# Side-chain swaps in an antibody against citrate lyase acyl carrier protein

The target was citrate lyase acyl carrier protein from *Pectobacterium carotovorum* subsp. *carotovorum*.

Target sequence (residues cited without a prefix): MKIVKESLAGTFESSDLLVKVAPADGKLTVVINSEVMKQFGHQIKQVVNETLAALGVQEGTIIVDDKGALDCVIRARVQSAVLRATDGQQIEWETL

Starting antibody Fv (heavy chain H:, light chain L:, each numbered sequentially): VH: QVQLVQSGAEVKKPGASVKVSCKASGYTFTTHYMNWVRQAPGQGLEWMGDILPRTDFTQYDKKFQGRVTMTRDTSISTAYMELSRLRSDDTAVYYCARDSGYYFGPYGMAVWGQGTTVTVSS VL: DIQMTQSPSFLSASVGDRVTITCRASQGIEYLLAWYQQKPEKAPKRLIYAADILESGVPSRFSGSGSGTEFTLTISSLQPEDFATYYCQQSWSIVRTFGQGTKLEIK

In silico complex, binder last:
């Protein structure tokens, strides 16, 4: 999928996260910040990167600000932000 | 108490550079985005960019891209903003400002430095 | 960039008046709007965030409302200390932008 506009998903509530995406030609930048970065930083990075890969995202800026979300919530918010930032590209649900 | 203390006033000639410092205390410096905002005399507020000190990730307003560099020194909890190729219309008060959370600040800037006056005149 | 337009740019009012300042975004920003008060030669002070949440220590005569593209700051009974310049600011975009400001003066 291609990110063609800015979007935002999630909230600044405990056990949730904010995901912002923006277009960027020719590179993929993923910035992760978390209240639990020391304990779970690697796991958060893995979930975000796996979700982006499943969505076929190869370019863009993805900013994740996590307040202790579960992996399923992280996945859902990344999916929502990316889908909101597309121009109606088809979703391949089997790959998610 | 959360506090941002900025370096003192500067007078510069056109074409020079200025580097403003912002020393943070009362919180974990590395986990909060630091913003830089300026205000020309009698004018409104203008966001210049931000930095996440933990990763050195920066974002700049396009207006300043190529002239501004935001950095930090985590060992002394200090953020820096450097503006090069100064013009007379860069005369302004420059503020550092931190959001209220660990995050990219969706809620604006809760804590502000006292401001640094930069005067650019020939 | 998302343009933020405040109305009015200048407002003259008396102590005790109810005043309303509006802020319009050039595109939808959901609820991601803050209001600031700035007095001469001072740094701005955040009054309201998330469109309608009052900052701790801010008097209850201040309130915010709106979502999407239209937002309002209301002062229900103006006090002498409320004469200042007010700014809205969006945080929906990576590039944050402020309104041009509303200067509130004594009549």
């Amino acid at each position: 999928m291609k990110i063609v506009k800015e979007s935002l998903a999630g909230t600044f509530e405990s056990s949730d996260l904010l995901v912002k995406v923006a277009p960027a030609d020719g590179k993929l930048t993923v910035v992760i910040n978390s209240e639990v970065m020391k304990q779970f930083g690697h796991q958060i990075k893995q979930v975000v990167n796996e979700t982006l890969a499943a969505l076929g995202v190869q370019e863009g800026t993805i900013i994740v600000d996590d307040k202790g979300a579960l992996d399923c919530v992280i996945r859902a918010r990344v999916q929502s932000a990316v889908l909101r930032a597309t121009d109606g590209q088809q979703i391949e649900w089997e790959t998610l | 108490q959360v506090q941002l203390v900025q370096s003192g006033a500067e007078v510069k000639k056109p074409g020079a550079s200025v580097k403003v410092s912002c020393k943070a205390s009362g919180y974990t410096f590395t986990t909060h985005y630091m913003n830089w905002v300026r205000q020309a005399p009698g004018q409104g507020l203008e966001w210049m960019g931000d930095i996440l000190p933990r990763t050195d990730f920066t974002q700049y307003d396009k207006k300043f891209q190529g002239r501004v560099t935001m950095t930090r020194d985590t060992s002394i909890s200090t953020a820096y903003m450097e503006l090069s190729r100064l013009r007379s219309d860069d005369t302004a008060v420059y503020y550092c400002a931190r959001d209220s959370g660990y995050y990219f600040g969706p809620y604006g800037m809760a804590v502000w430095g006292q401001g640094t006056t930069v005067t650019v005149s020939s | 960039d998302i343009q933020m337009t405040q109305s009015p740019s200048f407002l003259s009012a008396s102590v005790g008046d109810r005043v309303t300042i509006t802020c319009r975004a050039s595109q939808g920003i959901e609820y991601l709007l803050a209001w600031y008060q700035q007095k001469p030669e001072k740094a701005p002070k955040r009054l309201i965030y998330a469109a309608d949440i009052l900052e701790s220590g801010v008097p209850s005569r201040f309130s915010g409302s709106g979502s999407g593209t239209e937002f309002t700051l209301t002062i229900s009974s103006l006090q002498p200390e409320d004469f200042a310049t007010y700014y809205c600011q969006q945080s929906w975009s990576i590039v944050r932008t402020f309104g041009q400001g509303t200067k509130l003066e004594i009549k």

Every structure and every verdict on binding came from computation, not measurement.

## Mutant 1

Per the model, H:Gly101Trp/H:Phe104Asp/L:Trp92His probably left affinity about unchanged. In CDR-H3, the new tryptophan lay against Phe12, Asn33 and Ser34 and hydrogen-bonded to Asp65, while the aspartate gave up phenylalanine's hold on Lys20, Ile63 and Asp65. In CDR-L3, histidine traded Glu6, Ser7 and Lys20 for Leu8. Gains may have offset losses, and the starting design stayed.

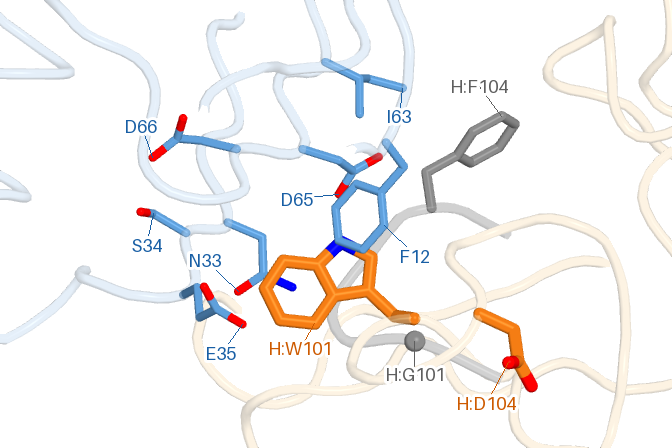
H:Gly101Trp/H:Phe104Asp near Phe12, Asn33, Ile63 and Asp65, with old side chains gray, new ones orange and target residues blue. Here and below, any dashes link polar atoms that lie close in one sampled model; the text goes by what most predictions agree on, which may be fewer bonds.

## Mutant 2

Taken together, H:Thr31Asp/H:Tyr103Phe/H:Phe104His appeared to favor predicted binding. H:Asp31 in CDR-H1 kept the backbone hydrogen bond to Asn33, and H:Phe103 added Asp66 to its packing partners. H:His104 still met Ile63 and Asp65 but now hydrogen-bonded to Lys20, suggesting that a polar ring suited this partly charged patch. No swap was isolated, and all three entered the best design so far.

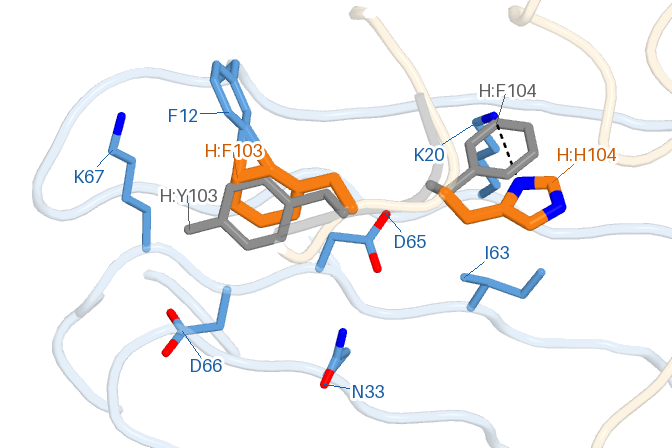
H:Tyr103Phe/H:Phe104His among target Phe12, Lys20, Ile63 and Asp65.

## Mutant 3

With H:Phe57Met/H:Tyr107Phe, the binder ranked far below the best design so far in predicted binding. In CDR-H2, H:Phe57 had spanned Thr29, Val31, Thr61 and Ile63, whereas methionine reached only Thr29 and Val31. H:Phe107 in CDR-H3 still met Phe12, so losing a flat ring over the target's strands seemed the likelier cause.

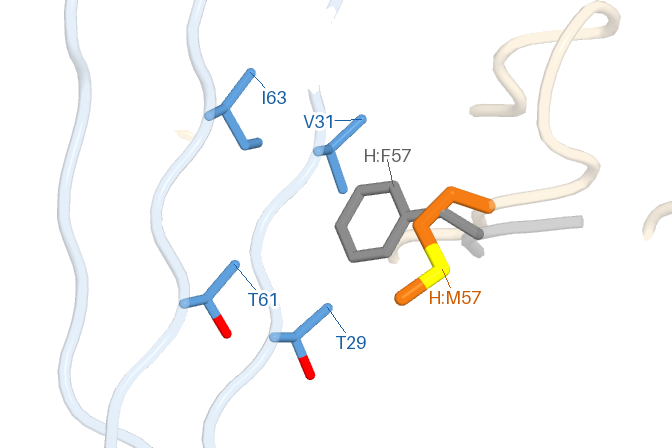
H:Phe57Met beside target Thr29, Val31, Thr61 and Ile63.

## Mutant 4

The binder with H:Leu52Gln/H:Phe57Met was predicted to underperform the best design so far by a wide margin. The CDR-H2 glutamine exchanged packing on Asn33 for contact with Val31 and a hydrogen bond to the Ile32 backbone. Methionine again let go of Thr61 and Ile63, strengthening the case for phenylalanine, and H:His104 lost its side-chain bond to Lys20.

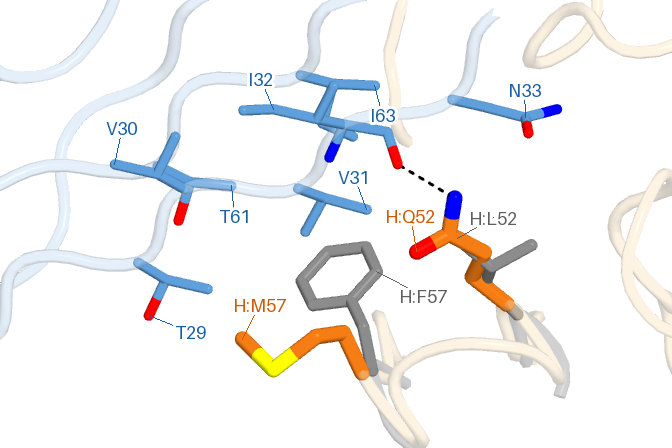
H:Leu52Gln/H:Phe57Met with target Val31, Ile32, Asn33 and Ile63.

## Mutant 5

The binder with H:Phe103His/H:Tyr107Ile/L:Trp92Tyr was expected to bind far less avidly than the best design so far. The original heavy-chain rings had both rested on Phe12, and L:Trp92 had covered Glu6, Ser7 and Leu8. Smaller side chains may have offered too little surface, but the mutant could not be placed reliably on the target.

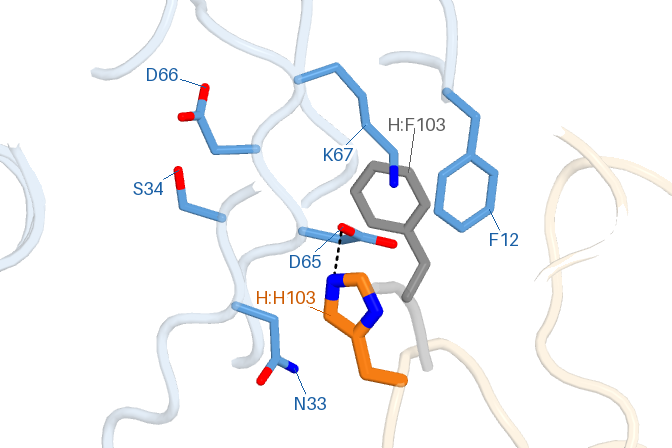
H:Phe103His near target Phe12, Asp65 and Lys67.

## Mutant 6

Per the model, H:Tyr102Pro/H:His104Phe/H:Gly105Ala probably lowered affinity sharply. H:Tyr102 had bonded to Asn33 through its backbone, and the H:His104 side chain to Lys20. Proline lacks an amide hydrogen, phenylalanine lacks a polar group, and alanine bends less freely than glycine. Any of these could have disturbed CDR-H3, but no dependable structure showed which.

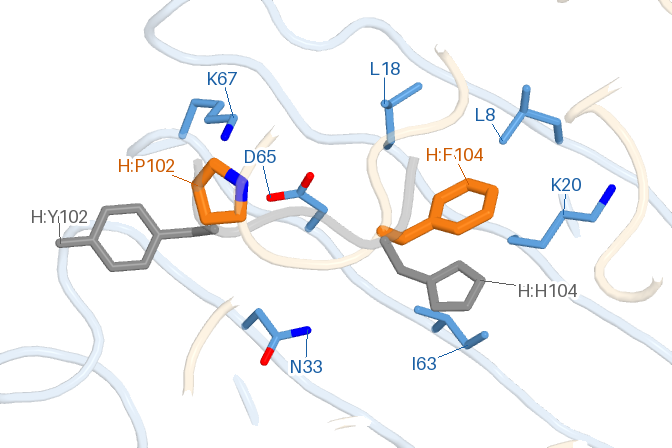
H:Tyr102Pro/H:His104Phe with target Lys20, Asn33, Ile63 and Asp65.

## Mutant 7

As a pair, H:Phe103Asn/H:Gly105Tyr appeared neutral for predicted binding and was not kept. Asparagine surrendered the ring's broad packing and only grazed Lys67. Where glycine had contributed little contact, tyrosine reached Phe12 and hydrogen-bonded to Glu13, so one ring may have stood in for another.

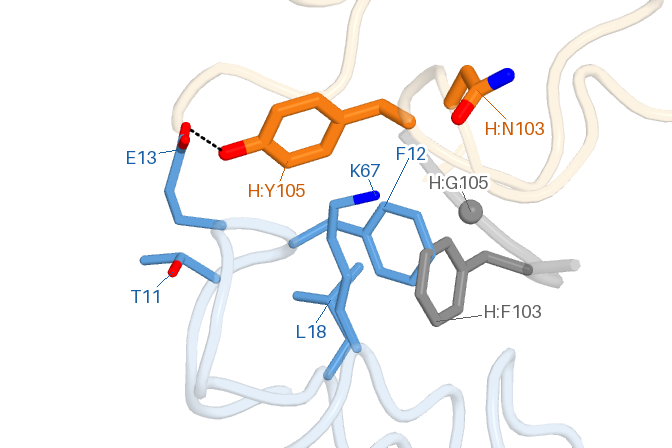
H:Phe103Asn/H:Gly105Tyr near target Phe12, Glu13 and Lys67, with the old binder overlaid on the new pose.

## Mutant 8

With H:Asp31Ser/H:Tyr102Ile/H:Phe103Tyr, predicted binding ranked alongside that of the best design so far, which stayed. H:Ser31 and H:Ile102 preserved the bonds to Asn33, plausibly because these came from the backbone. Isoleucine retained Glu35 but not Ser34, and the restored tyrosine hydrogen-bonded to Glu35 without a net benefit.

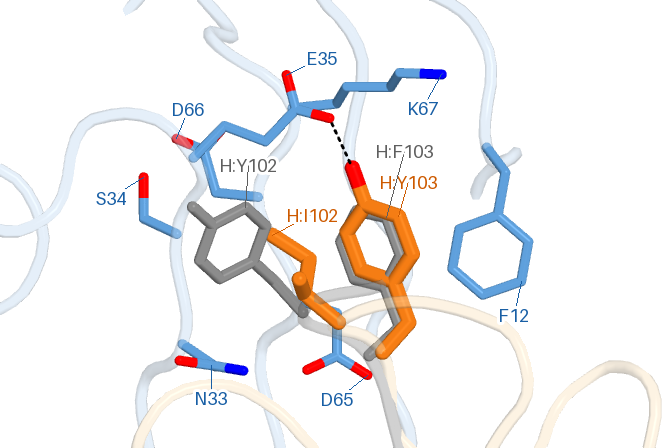
H:Tyr102Ile/H:Phe103Tyr beside target Phe12, Asn33 and Glu35.

## Mutant 9

The binder with H:Phe57Trp/H:Tyr102Leu greatly underperformed the best design so far in the model. Tryptophan lost Thr29, while leucine shifted toward Phe12 and Asp65 and dropped the backbone bond to Asn33. Neighboring H:Phe103 lost much of its packing, and L:Arg96 came close to the like-charged Lys20. The swaps seemed to unsettle the wider interface.

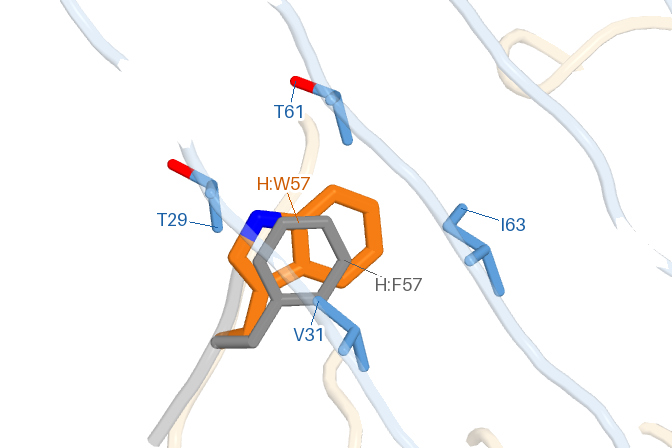
H:Phe57Trp with target Thr29, Val31, Thr61 and Ile63.

## Mutant 10

The binder with H:Pro106Ser/H:Ala110Gly was expected to bind slightly more avidly than the best design so far, and replaced it. Within CDR-H3, serine met Phe12 as proline had, and neither residue at H:110 touched the target consistently. L:Leu32 regained contact with Leu8. A more flexible loop may have helped, though the local contacts did not explain the gain.

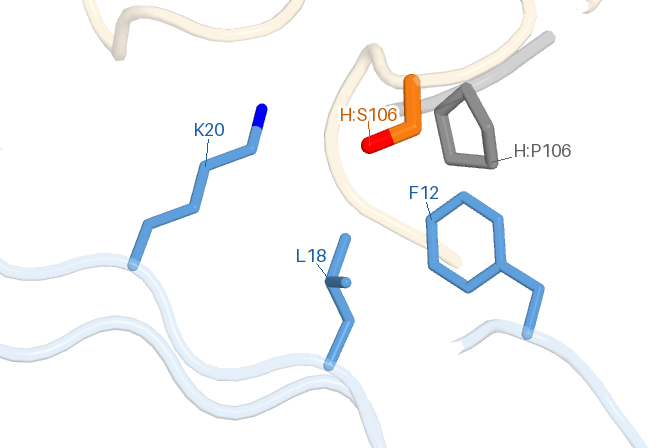
H:Pro106Ser near target Phe12, Leu18 and Lys20.

## Mutant 11

Per the model, H:Phe103Tyr/L:Glu30Trp/L:Ile94Asn probably cut affinity severely. No trustworthy binding arrangement emerged. Tyrosine had been tolerated at H:103, which cast suspicion on the light chain. Tryptophan added bulk where CDR-L1 had only brushed Leu8, and polar asparagine replaced the CDR-L3 isoleucine that had leaned on Lys20 and Ile63.

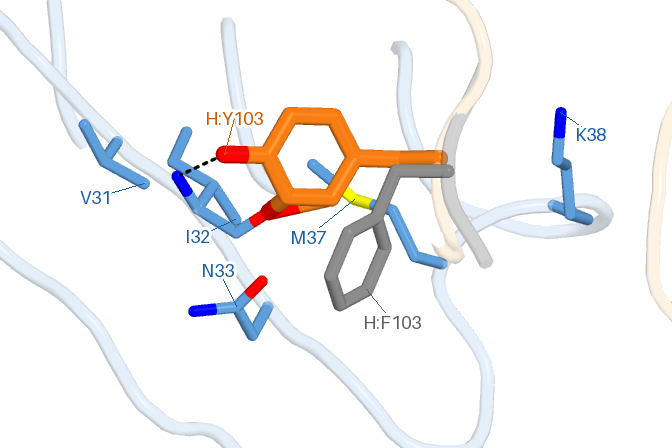
H:Phe103Tyr near target Val31, Asn33 and Met37, with the old binder overlaid on the new pose.

## Mutant 12

Taken together, H:Tyr33Trp/H:Tyr102Arg appeared binding-neutral in the model, and neither swap was kept. The larger CDR-H1 ring settled against Val31 and Ile63, which tyrosine had only skimmed. Arginine retained Asn33 and Glu35 and bonded to the Ser34 backbone. Losses elsewhere, including the H:Arg54 bond to Asn33 and H:Phe57 packing on Ile63, may have canceled these gains.

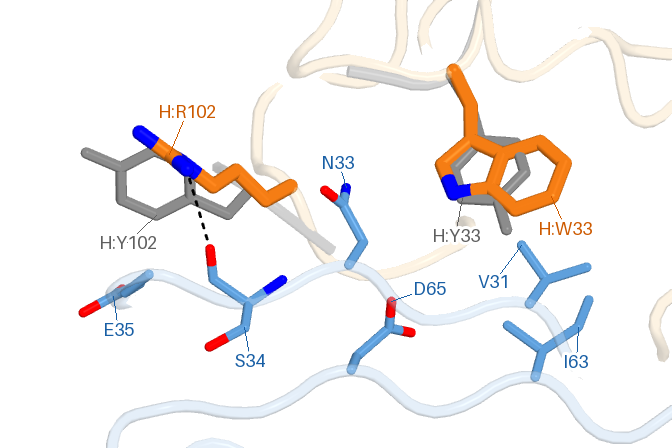
H:Tyr33Trp/H:Tyr102Arg among target Val31, Ser34, Glu35 and Ile63.

## Mutant 13

With H:His104Tyr/L:Trp92Glu, the binder fell far below the best design so far in computed binding. Tyrosine lay against Lys20 without histidine's hydrogen bond. Glutamate made a backbone bond to Lys20 but abandoned tryptophan's cover of Glu6, Ser7 and Leu8. Its charge may also have repelled Glu6, which lost its bond to L:Ser93.

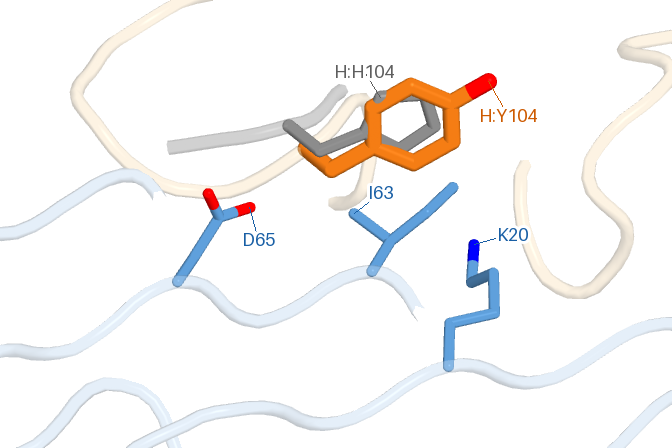
H:His104Tyr beside target Lys20, Ile63 and Asp65.

## Mutant 14

The binder with H:Ser106Tyr/H:Tyr107Thr was predicted to underperform the best design so far. Both positions still touched Phe12, and the new tyrosine also reached Thr11 and Leu18, but L:Ile94 lost Lys20. Moving the bulky ring one place along CDR-H3 may have worsened the fit despite the added contacts.

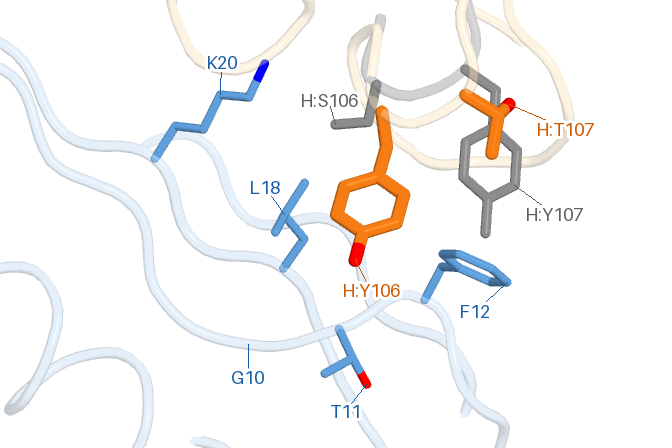
H:Ser106Tyr/H:Tyr107Thr near target Thr11, Phe12 and Leu18.

## Mutant 15

The binder with L:Glu30Ile/L:Ile94Arg was expected to bind much less avidly than the best design so far. Its position on the target was uncertain. L:Glu30 had been peripheral, whereas L:Ile94 had sat against Lys20 and Ile63, so a positive charge beside that lysine was a plausible cause.

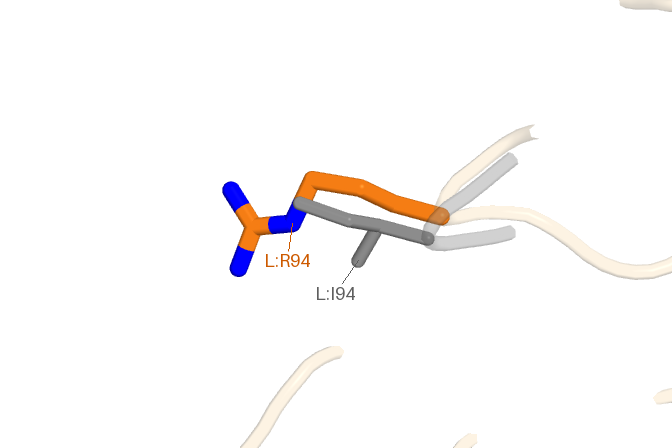
L:Ile94Arg with the old binder overlaid on the new pose and no target residue near enough to draw.

## Mutant 16

Per the model, H:Phe103Tyr/L:Glu30Asp probably did not alter affinity, and the pair was set aside. Tyrosine covered Phe12, Asp65 and Lys67 as phenylalanine had, and the shorter acid still only grazed Leu8. These conservative swaps seemed to preserve both chemistry and fit.

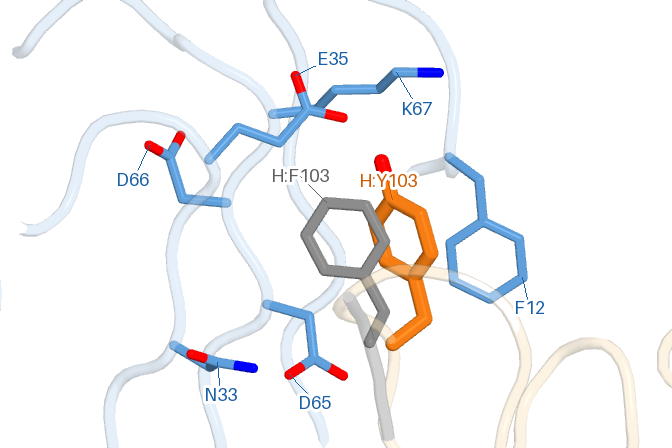
H:Phe103Tyr with target Phe12, Asp65 and Lys67.

## Mutant 17

As a set, H:Tyr102Arg/H:Phe103Tyr/L:Ile94Leu appeared to disfavor predicted binding, though with some doubt. Each swap added a contact: arginine with the Ser34 backbone, tyrosine with Glu35 and leucine with Thr61. However, H:Arg54 lost its bond to Asn33 and L:Leu32 left Leu8, perhaps outweighing the additions.

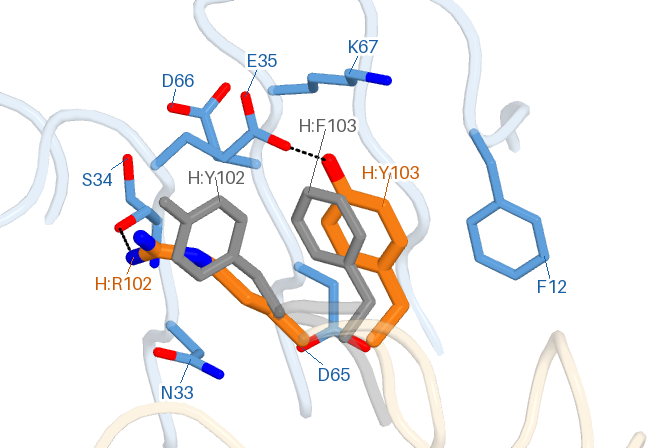
H:Tyr102Arg/H:Phe103Tyr beside target Phe12, Asn33, Ser34 and Glu35.

## Mutant 18

With H:His32Tyr/L:Ile94Leu, the binder ranked above the best design so far in predicted binding, and both swaps were carried forward. Leucine kept the backbone bond to Glu6 and extended the packing from Lys20 and Ile63 to Thr61. Its branching may have fitted better, although it had not rescued mutant 17. Neither residue at H:32 in CDR-H1 made lasting contact, but an indirect contribution remained possible.

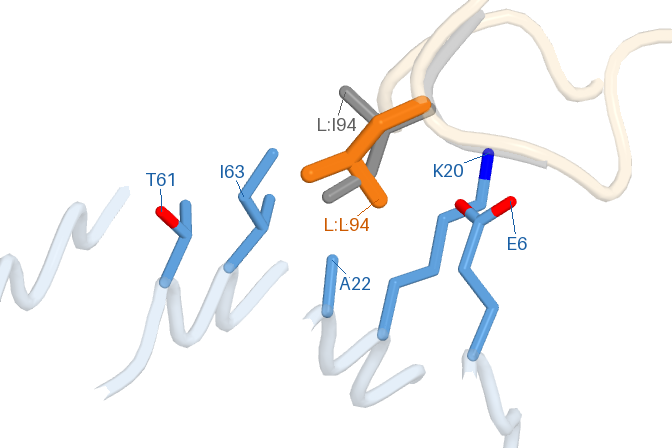
L:Ile94Leu among target Glu6, Lys20, Thr61 and Ile63.

## Mutant 19

The binder with H:Ser106Ile/L:Ser93Tyr underperformed the best design so far in the model. Isoleucine pressed against Phe12 and Leu18, where serine had made only glancing contact, but L:Tyr31 lost Phe12. In CDR-L3, tyrosine replaced serine's hydrogen bond to Glu6 with packing, probably a poor exchange beside a carboxylate.

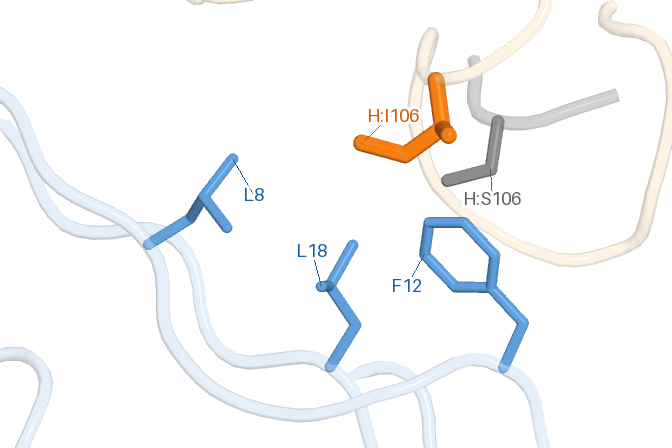
H:Ser106Ile near target Leu8, Phe12 and Leu18.

## The resulting design

Mutant 18 was the overall best, with predicted binding far better than the start. It carried H:Thr31Asp/H:His32Tyr/H:Tyr103Phe/H:Phe104His/H:Pro106Ser/H:Ala110Gly/L:Ile94Leu.

Final sequence: VH: QVQLVQSGAEVKKPGASVKVSCKASGYTFTDYYMNWVRQAPGQGLEWMGDILPRTDFTQYDKKFQGRVTMTRDTSISTAYMELSRLRSDDTAVYYCARDSGYFHGSYGMGVWGQGTTVTVSS VL: DIQMTQSPSFLSASVGDRVTITCRASQGIEYLLAWYQQKPEKAPKRLIYAADILESGVPSRFSGSGSGTEFTLTISSLQPEDFATYYCQQSWSLVRTFGQGTKLEIK

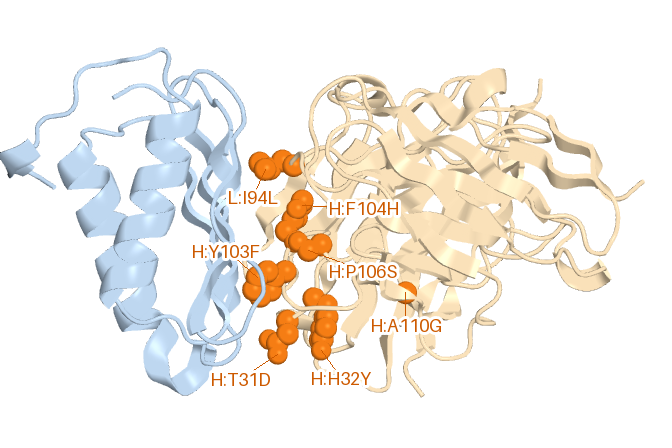
The final complex, with the target pale blue, the binder pale orange and side chains that differ from the start as orange spheres.

## What this target wanted

Because swaps always came in groups, preferences at single positions remained inferences. Over the target's strands, the predictions favored phenylalanine at H:57 across Thr29, Val31, Thr61 and Ile63, an aliphatic residue at L:94, and histidine at H:104, able both to pack on Ile63 and to bond to Lys20. Along Glu6 to Leu8, they favored the broad ring of L:Trp92 beside the small hydrogen-bonding L:Ser93.

Phe12 seemed best served by aromatic neighbors: phenylalanine or tyrosine at H:103, with H:Tyr107. Asn33 was held by H:Arg54 and by the backbones of H:31 and H:102, where some side-chain variety was tolerated.

The predictions argued against methionine or tryptophan at H:57, proline or leucine at H:102, bulk at H:106 or L:93, an acid at L:92, and polar or charged residues at L:94. Overall, they favored modest swaps that kept the central contacts over swaps that won new contacts at their expense.